Binder design against a bacterial type II toxin-antitoxin system PemK/MazF family toxin

Target sequence: METPNQKRRPVLVVSRDEVIPVLNNVVVAPITSTIRNIPTCIPVGPDEGIDHDSVATFDNLAAVPKSVLTKRLGKLSADGRRRICEALAAVANC

Starting binder: MIFRKLSFTKKNIRLLRRYFPEKEVRRMIKKRAKVFMVESNGPTAFTVLYPDEPPPGILYEALLPN

The predicted pose of the binder on its target:
């Protein structure tokens, strides 16, 4: 249920389930319709469960409680999954 | 909030043992995993990447603050 100070937004989960048991937070990359063709942005769209062509942006990574993940929308393609490591490496080298 | 990569120094391994089972920390080291930590007044989340096991890449609707 939404409150006035909350909004439903799509996110890409970049953590693995088997390595989160002690902390209840997960690392997520928000989804934005502001398209950038750069290594820190992974394209997503209807095939991944997102209404419009968008990107998951690793420039805005966040840690959120697992409990705020309310509905599974889809999953990345195999190519998108491989880009997660590249995107994280690009963010961490800054 | 700070996002950073942890190398497998003595200090960092001691830190990881506070948050992961010993078996998992050993696996991280053996498999040469890339470990990333998010911190805001201490550790708040971790991401562990194994070179031959990309994450599932699942997308969710999340209820987030504005």
């Amino acid at each position: 249920m939404e409150t006035p100070n909350q909004k439903r937004r799509p996110v890409l989960v970049v953590s693995r389930d088997e390595v989160i048991p002690v902390l209840n937070n997960v690392v997520v990359a928000p989804i934005t319709s502001t398209i950038r063709n750069i290594p820190t942005c992974i394209p997503v769209g209807p095939d991944e469960g997102i209404d419009h062509d968008s990107v998951a942006t690793f420039d805005n990574l966040a840690a959120v409680p697992k409990s705020v993940l309310t509905k599974r929308l889809g999953k990345l393609s195999a190519d998108g999954r491989r880009r997660i490591c590249e995107a994280l490496a690009a963010v961490a080298n800054c | 909030m700070i996002f950073r990569k942890l190398s497998f120094t003595k200090k960092n391994i001691r830190l990881l043992r506070r948050y992961f089972p010993e078996k998992e920390v050993r696996r991280m080291i053996k498999k040469r995993a890339k470990v990333f930590m998010v911190e805001s007044n201490g550790p708040t989340a971790f991401t562990v990447l194994y070179p031959d096991e990309p994450p599932p890449g699942i997308l969710y609707e999340a209820l987030l603050p504005n």

All structures and binding effects described here are computed predictions, and none has been measured.

Design 1. The predicted binding outcome for Lys5Ile + Gly57Tyr, compared with the parent (the best design so far, here the starting binder), is a loss. Ile5, in the first strand, reaches target Ala92 and Cys94. Tyr57 keeps glycine's backbone hydrogen bond to target Leu76 and lays its ring against Val14, Leu76, Arg81 and Ile84. Binder Glu53, however, loses its salt bridge to target Arg16. The ring may be too bulky for this loop, though either mutation could be responsible.

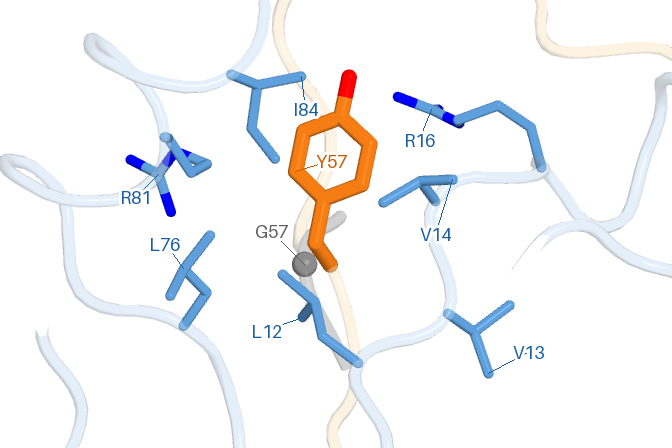
Gly57Tyr near target Val14, Leu76, Arg81 and Ile84, with the old residue gray, the new one orange and target residues blue. Here and below, any dashes link polar atoms that lie close in one sampled model; the text follows the consensus of the predictions, so the two can differ.

Design 2. Binding-wise, the Leu59Ile + Leu63Glu variant is predicted to be essentially unchanged, so the parent stays. Both positions lie in the fourth strand and keep their backbone hydrogen bonds. Ile59 still meets target Leu12 and Ile31 but no longer reaches Val44 or Ile50. Glu63 forms a salt bridge with target Arg8 while binder Glu61 loses its own, suggesting an exchange with little net benefit.

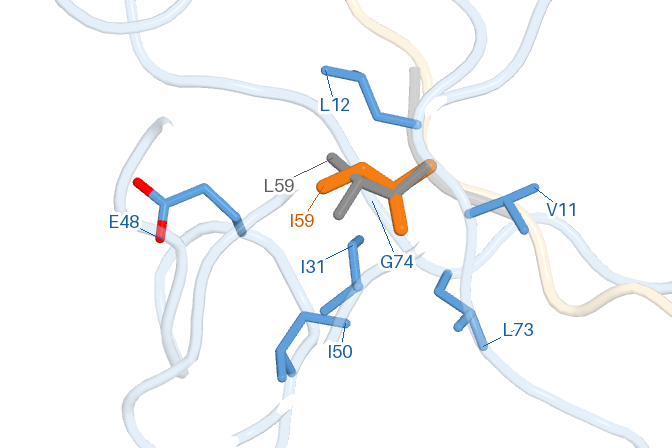
Leu59Ile among target Leu12, Ile31, Ile50 and Leu73.

Design 3. The binder carrying Gly57Val is predicted to outperform the parent, and replaces it. Valine preserves the backbone bond to target Leu76 and adds nonpolar contact with Leu12, Leu76 and Ile84. A compact hydrophobic side chain probably fills space that glycine leaves empty. Farther away, binder Val38 settles against target Val27 and Ala62, and binder Ser40 hydrogen-bonds to the backbone of target Ala63.

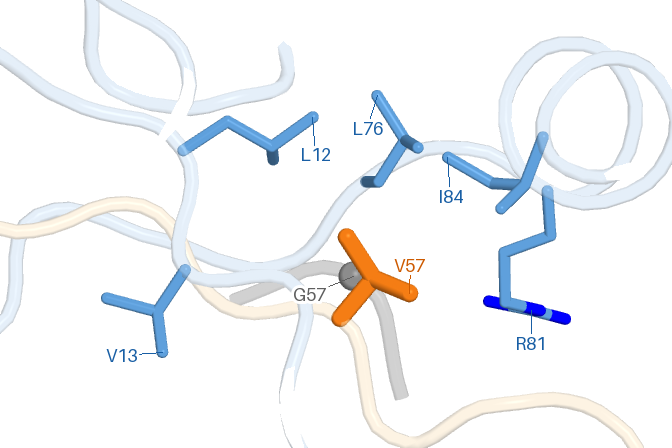
Gly57Val beside target Leu12, Leu76 and Ile84.

Design 4. The short version for Leu64Tyr: binding is predicted to worsen, and the mutation is dropped. At the end of the fourth strand, tyrosine retains leucine's backbone bond to target Lys7 and contact with Arg9, and also reaches Ala62 and Val64. Neighboring binder Leu63 loses side-chain contact with target Gln6 and Lys7, so accommodating the ring may disturb the strand.

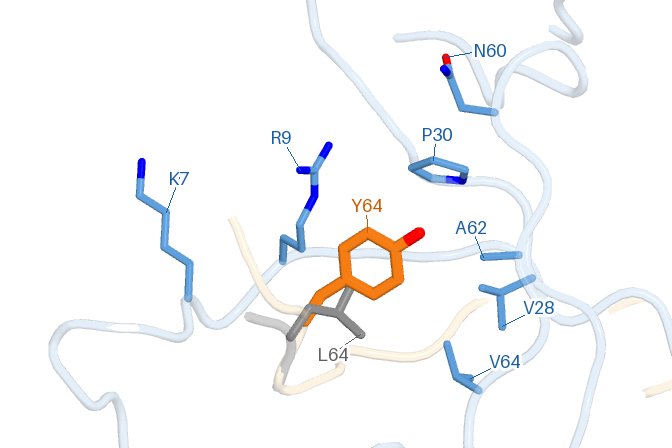
Leu64Tyr with target Lys7, Arg9, Ala62 and Val64.

Design 5. Should Leu49Lys + Asn66Asp be made, recognition of the target is expected to deteriorate sharply, so neither is kept. Leu49, in the third strand, rests on target helix residues Ile84, Cys85 and Leu88. Lysine keeps only Leu88 of these and hydrogen-bonds to the target Val14 backbone. Terminal Asp66 trades a hydrogen bond to target Pro4 for a salt bridge with Arg9. Placing a charge on the hydrophobic patch is the likelier cost, though it is not tested alone.

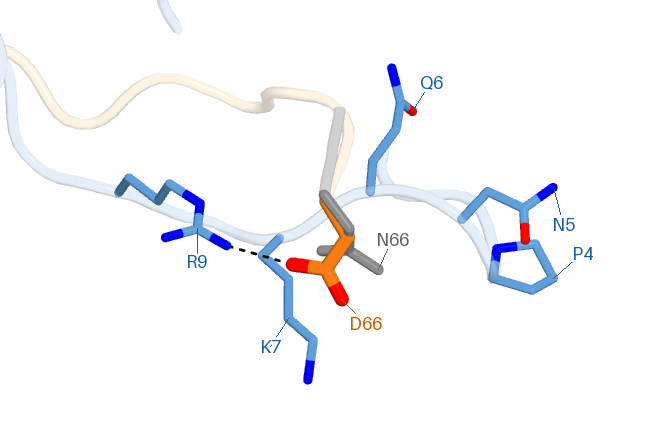
Asn66Asp near target Pro4, Asn5, Lys7 and Arg9.

Design 6. For Leu63Tyr + Asn66Ser, the computed binding outcome against the parent is a loss, and both are discarded. Tyr63 keeps the backbone bond to target Val68 but exchanges Glu2 and Lys7 for Thr70. Ser66 gives up asparagine's hydrogen bonds to target Pro4 and Asn5 and only grazes the surface, which may loosen the binder's tail.

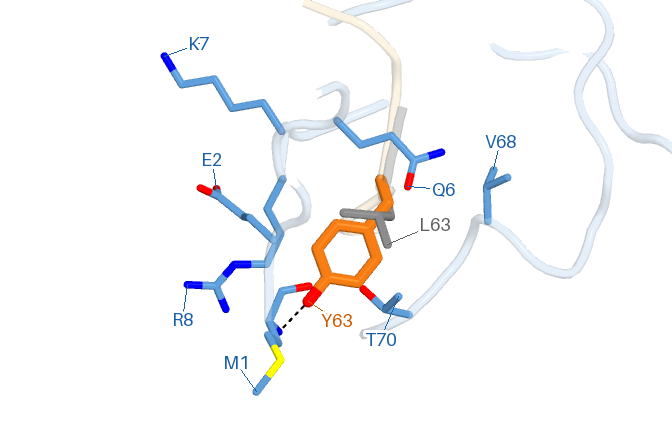
Leu63Tyr with target Gln6, Arg8, Val68 and Thr70.

Design 7. In binding terms, Glu24Asp + Leu63Met is predicted to be severely impaired, and the parent stands. The shorter Asp24, in the second helix, loses touch with target Val19. Met63 retains leucine's contacts and adds target Met1. These modest local changes hardly explain so large a drop, although binder Val38 and Ser40 also lose their hold on target Val27, Ala62 and Ala63.

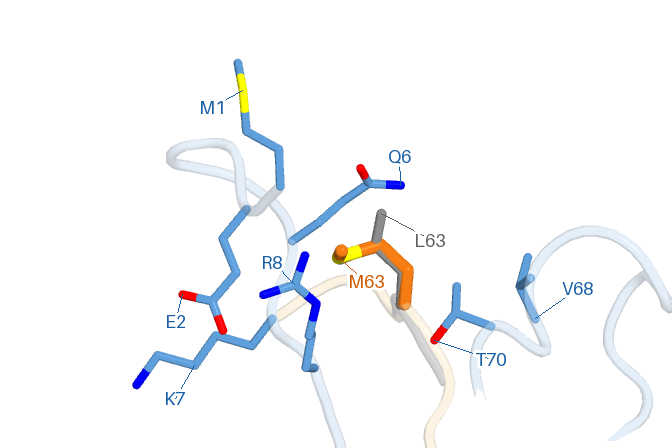
Leu63Met near target Met1, Glu2, Gln6, Lys7 and Arg8.

Design 8. With Ile58Tyr alone, the binder is predicted to underperform the parent by a wide margin and is set aside. Like isoleucine, tyrosine opens the fourth strand with backbone bonding to target Val13 and side-chain contact with Arg72 and Lys75. Nothing local accounts for the result. Binder Val38 again leaves its target patch, hinting at a wider shift in fit.

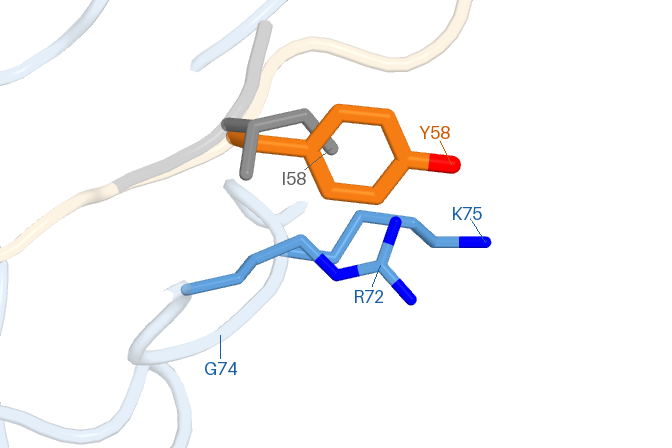
Ile58Tyr beside target Arg72 and Lys75.

Design 9. In short, Leu49Phe + Tyr60Thr gives weaker predicted binding and is not carried forward. Phe49 touches target Cys85 but loses Ile84 and Leu88, so hydrophobicity without the matching shape may be insufficient. Thr60 keeps the backbone bond to target Val11 and hydrogen-bonds to the Lys71 backbone, but lacks the ring that lay along Lys71 and Arg72. Either loss of packing could matter.

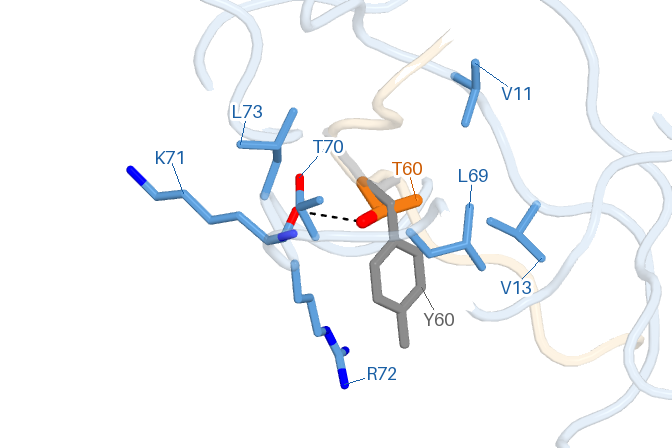
Tyr60Thr among target Val13, Leu69, Lys71 and Arg72.

Design 10. If Phe20Asp + Thr44Ser is introduced, target recognition is expected to deteriorate, so the parent remains. Loop residue Phe20 only brushes target Val19 and Leu23, and aspartate only Leu23. Ser44 retains threonine's backbone hydrogen bond to target Asn25. Nearby binder Tyr19 loses target Leu23, so a charge beside this nonpolar surface may be unwelcome, despite a new salt bridge from binder Glu24 to target Arg16.

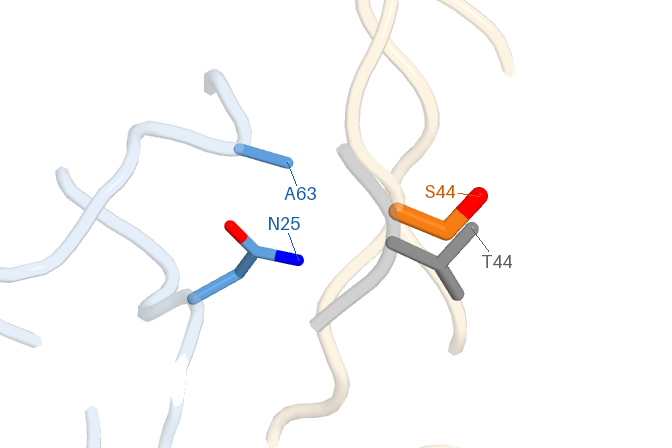
Thr44Ser near target Asn25 and Ala63.

Design 11. The predicted binding outcome for Glu24Thr + Pro43Tyr is a gain, and this becomes the parent. At the start of the third strand, Tyr43 keeps proline's contacts with target Asn25 and Ala63 and extends to Pro65. Thr24 has less contact with target Val19 than glutamate had. Aromatic packing against proline is often favorable and plausibly helps here, but the pair shares the credit.

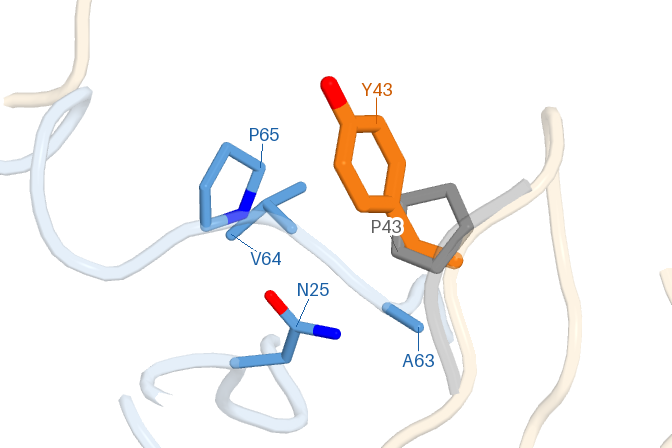
Pro43Tyr with target Asn25, Ala63 and Pro65.

Design 12. Binding-wise, Thr47Val + Ile58Tyr is predicted to be improved, and both are carried forward. Val47, in the third strand, gives up threonine's hydrogen bond to the target Val14 backbone but contacts both Val14 and Val27, a nonpolar setting that should suit it. Tyr58 keeps isoleucine's partners, target Val13, Arg72 and Lys75. Since Ile58Tyr fared badly in design 8, either Val47 outweighs it or its effect depends on the surrounding sequence.

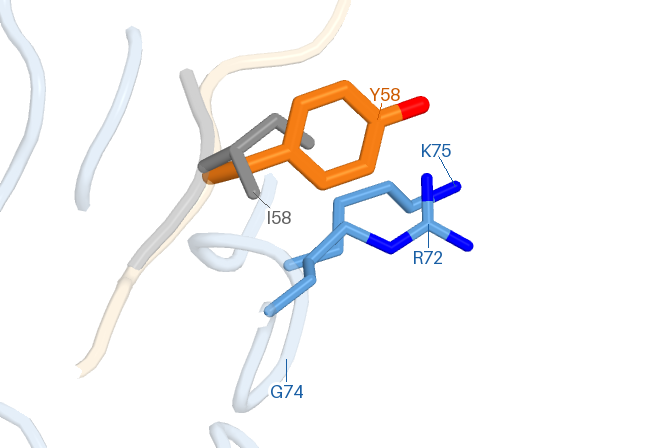
Ile58Tyr next to target Arg72, Gly74 and Lys75.

Design 13. The binder carrying Tyr43Pro + Leu63Pro is predicted to roughly match the parent, which is retained. Pro43 loses target Asn25, Ala63 and Pro65 and just skims Leu23. Pro63 touches target Gln6 and Val68 but, having no amide hydrogen, loses the backbone bond to Val68. The contacts do not explain why these losses cost so little.

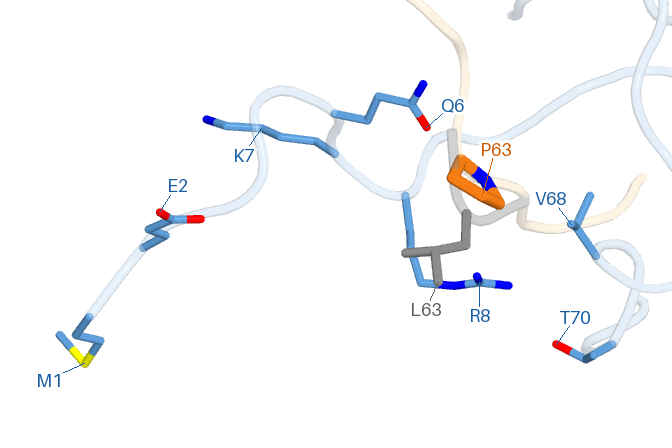
Leu63Pro near target Gln6, Arg8 and Val68.

Design 14. The short version for Val57Gly + Leu63Lys: little predicted change in binding, and no new parent. Gly57 keeps its backbone bond to target Leu76 but sheds the packing around Leu12 and Ile84. Lys63 stays bonded to target Val68 while its side chain moves to Thr70. New hydrogen bonds from the backbones of binder Val48 and Glu53 to target Arg16 may compensate.

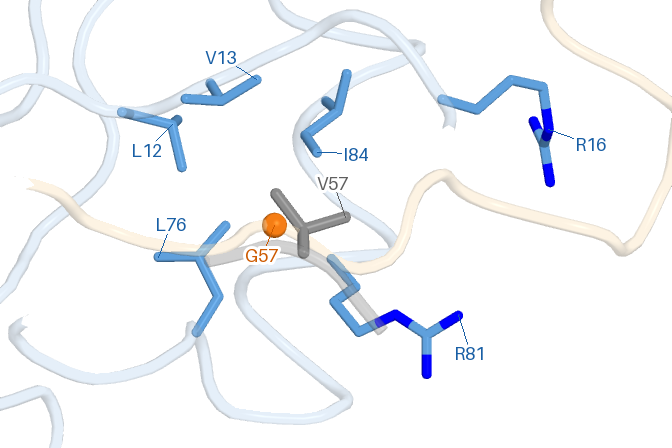
Val57Gly beside target Leu12, Leu76, Arg81 and Ile84.

Design 15. Should Tyr58Lys + Leu63Pro be made, recognition is expected to deteriorate greatly, and the pair is rejected. Lys58 loses target Lys75 and brings a positive charge close to Arg72. Pro63 again lacks the backbone bond to target Val68. Because that proline is tolerated in design 13, repulsion at position 58 is the stronger suspect, though the partner mutations differ.

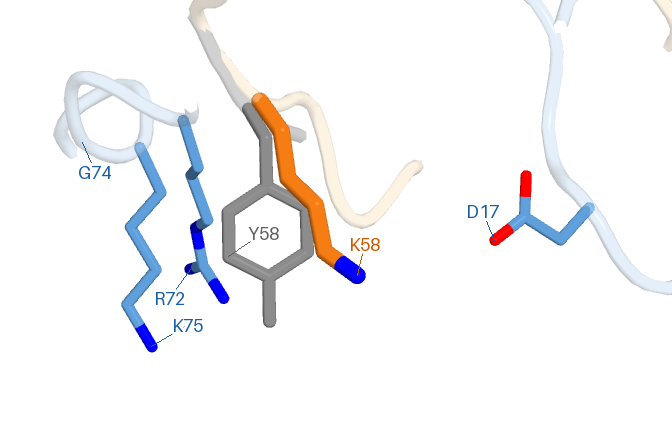
Tyr58Lys near target Arg72 and Lys75.

Design 16. The computed binding outcome for Pro55Asp is a wash, so proline stays. Aspartate maintains this loop's contact with target Arg16 and adds a salt bridge to it. The cost of stripping water from the charges, or of losing proline's rigidity, may cancel the attraction.

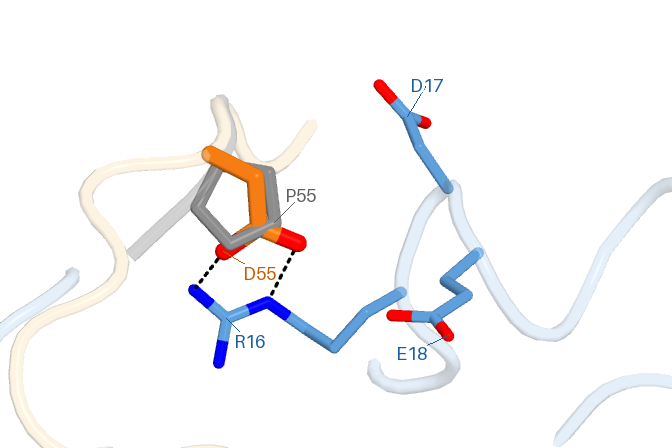
Pro55Asp beside target Arg16, Asp17 and Glu18.

Design 17. As for binding, Met1Asn + Leu63Ile is predicted to be about unchanged and is not adopted. Met1 has only marginal contact with target Leu61, and asparagine has no lasting partner. Ile63 retains target Gln6, Arg8 and the backbone bond to Val68, while swapping Glu2 and Lys7 for Thr70. Both positions appear fairly permissive.

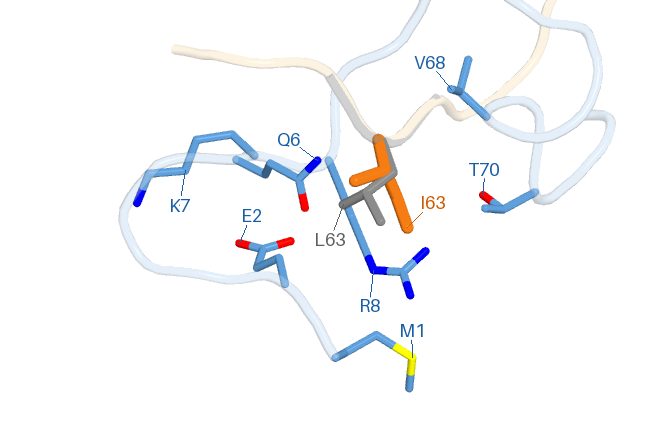
Leu63Ile with target Gln6, Arg8, Val68 and Thr70.

Design 18. With Ala45Asp, the binder is predicted to fall far short of the parent, so alanine stays. Ala45, in the third strand, nestles against target Asn25, Val26, Val27 and Ala63. Aspartate hydrogen-bonds to the target Val26 backbone but loses Ala63, and binder Val38 loses target Ala62 and Ala63. One hydrogen bond probably cannot pay for burying a larger, charged group here.

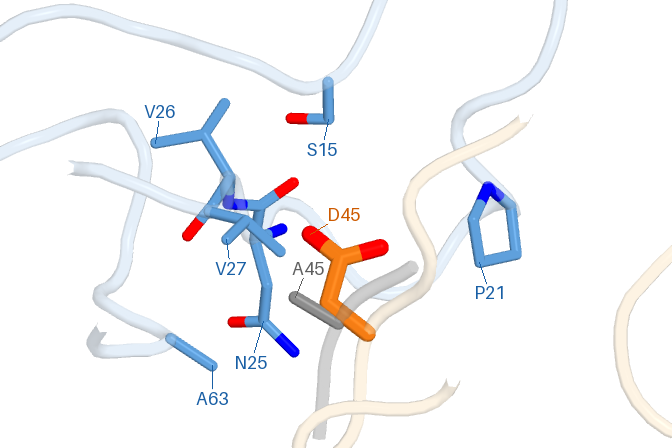
Ala45Asp among target Asn25, Val26, Val27 and Ala63.

Design 19. In brief, Tyr43Pro + Val57Gly gives far weaker predicted binding, and the parent holds. Pro43 forfeits the target patch around Pro65, and Gly57 the one around Leu12 and Ile84. Binder Val38 also loses target Val27, Ala62 and Ala63. Each reversion is tolerated with another partner in designs 13 and 14, so the two sites may back each other up.

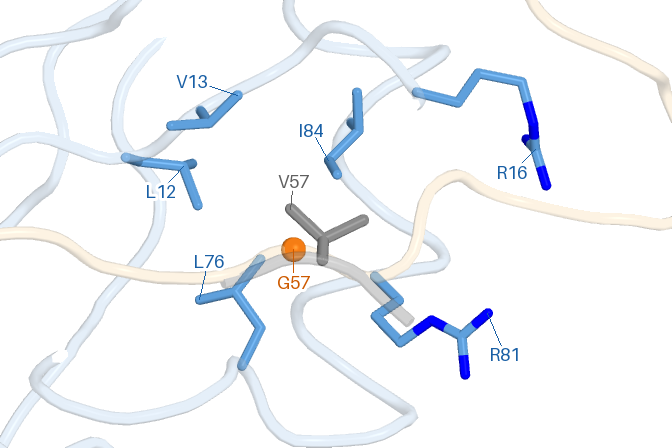
Val57Gly near target Leu12, Leu76 and Ile84.

The best binder is design 12, which combines Glu24Thr + Pro43Tyr + Thr47Val + Gly57Val + Ile58Tyr. It has a confidently modelled interface and is predicted to bind far better than the starting binder.

Final sequence: MIFRKLSFTKKNIRLLRRYFPEKTVRRMIKKRAKVFMVESNGYTAFVVLYPDEPPPVYLYEALLPN

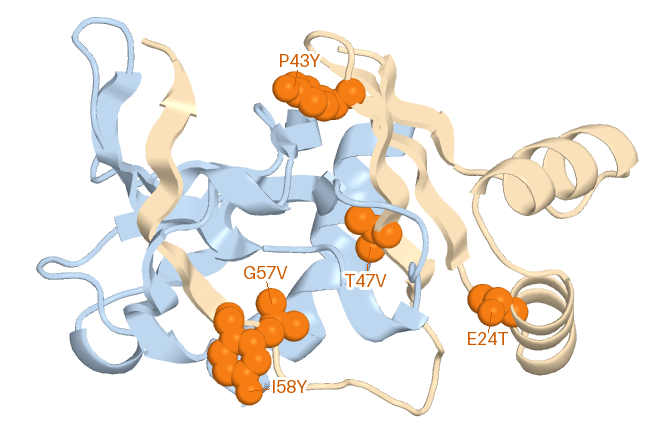
The final complex, with the target pale blue, the binder pale orange and side chains that differ from the start as orange spheres.

The predictions favor a binder whose residues 58 to 64 form a strand hydrogen-bonded along the target's backbone. Within it, Leu59 sits among target Leu12, Ile31 and Ile50, Tyr60 covers target Val13, Leu69 and Arg72, and Glu61 pairs with target Arg8. Hydrophobic side chains of suitable size do best around this strand and across the neighboring sheet: valine at 57, leucine at 49 against the target helix, valine at 47, alanine at 45, and tyrosine at 43 against target Pro65. Of the adopted mutations, only Gly57Val shows a benefit on its own. Loss of binder Val38's contacts around target Ala62 and Ala63 accompanies several large predicted drops, though also one neutral result.

The predictions disfavor charge at binder position 45 and tyrosine at 64. With less certainty, because the mutations come in pairs, they also disfavor lysine or phenylalanine at 49, lysine at 58, tyrosine at 57, aspartate at 20, and removing the side-chain packing at 43 and 57 together. Position 63 accepts varied side chains in several designs, Tyr58 needs checking in each new background, and added salt bridges bring no evident predicted gain.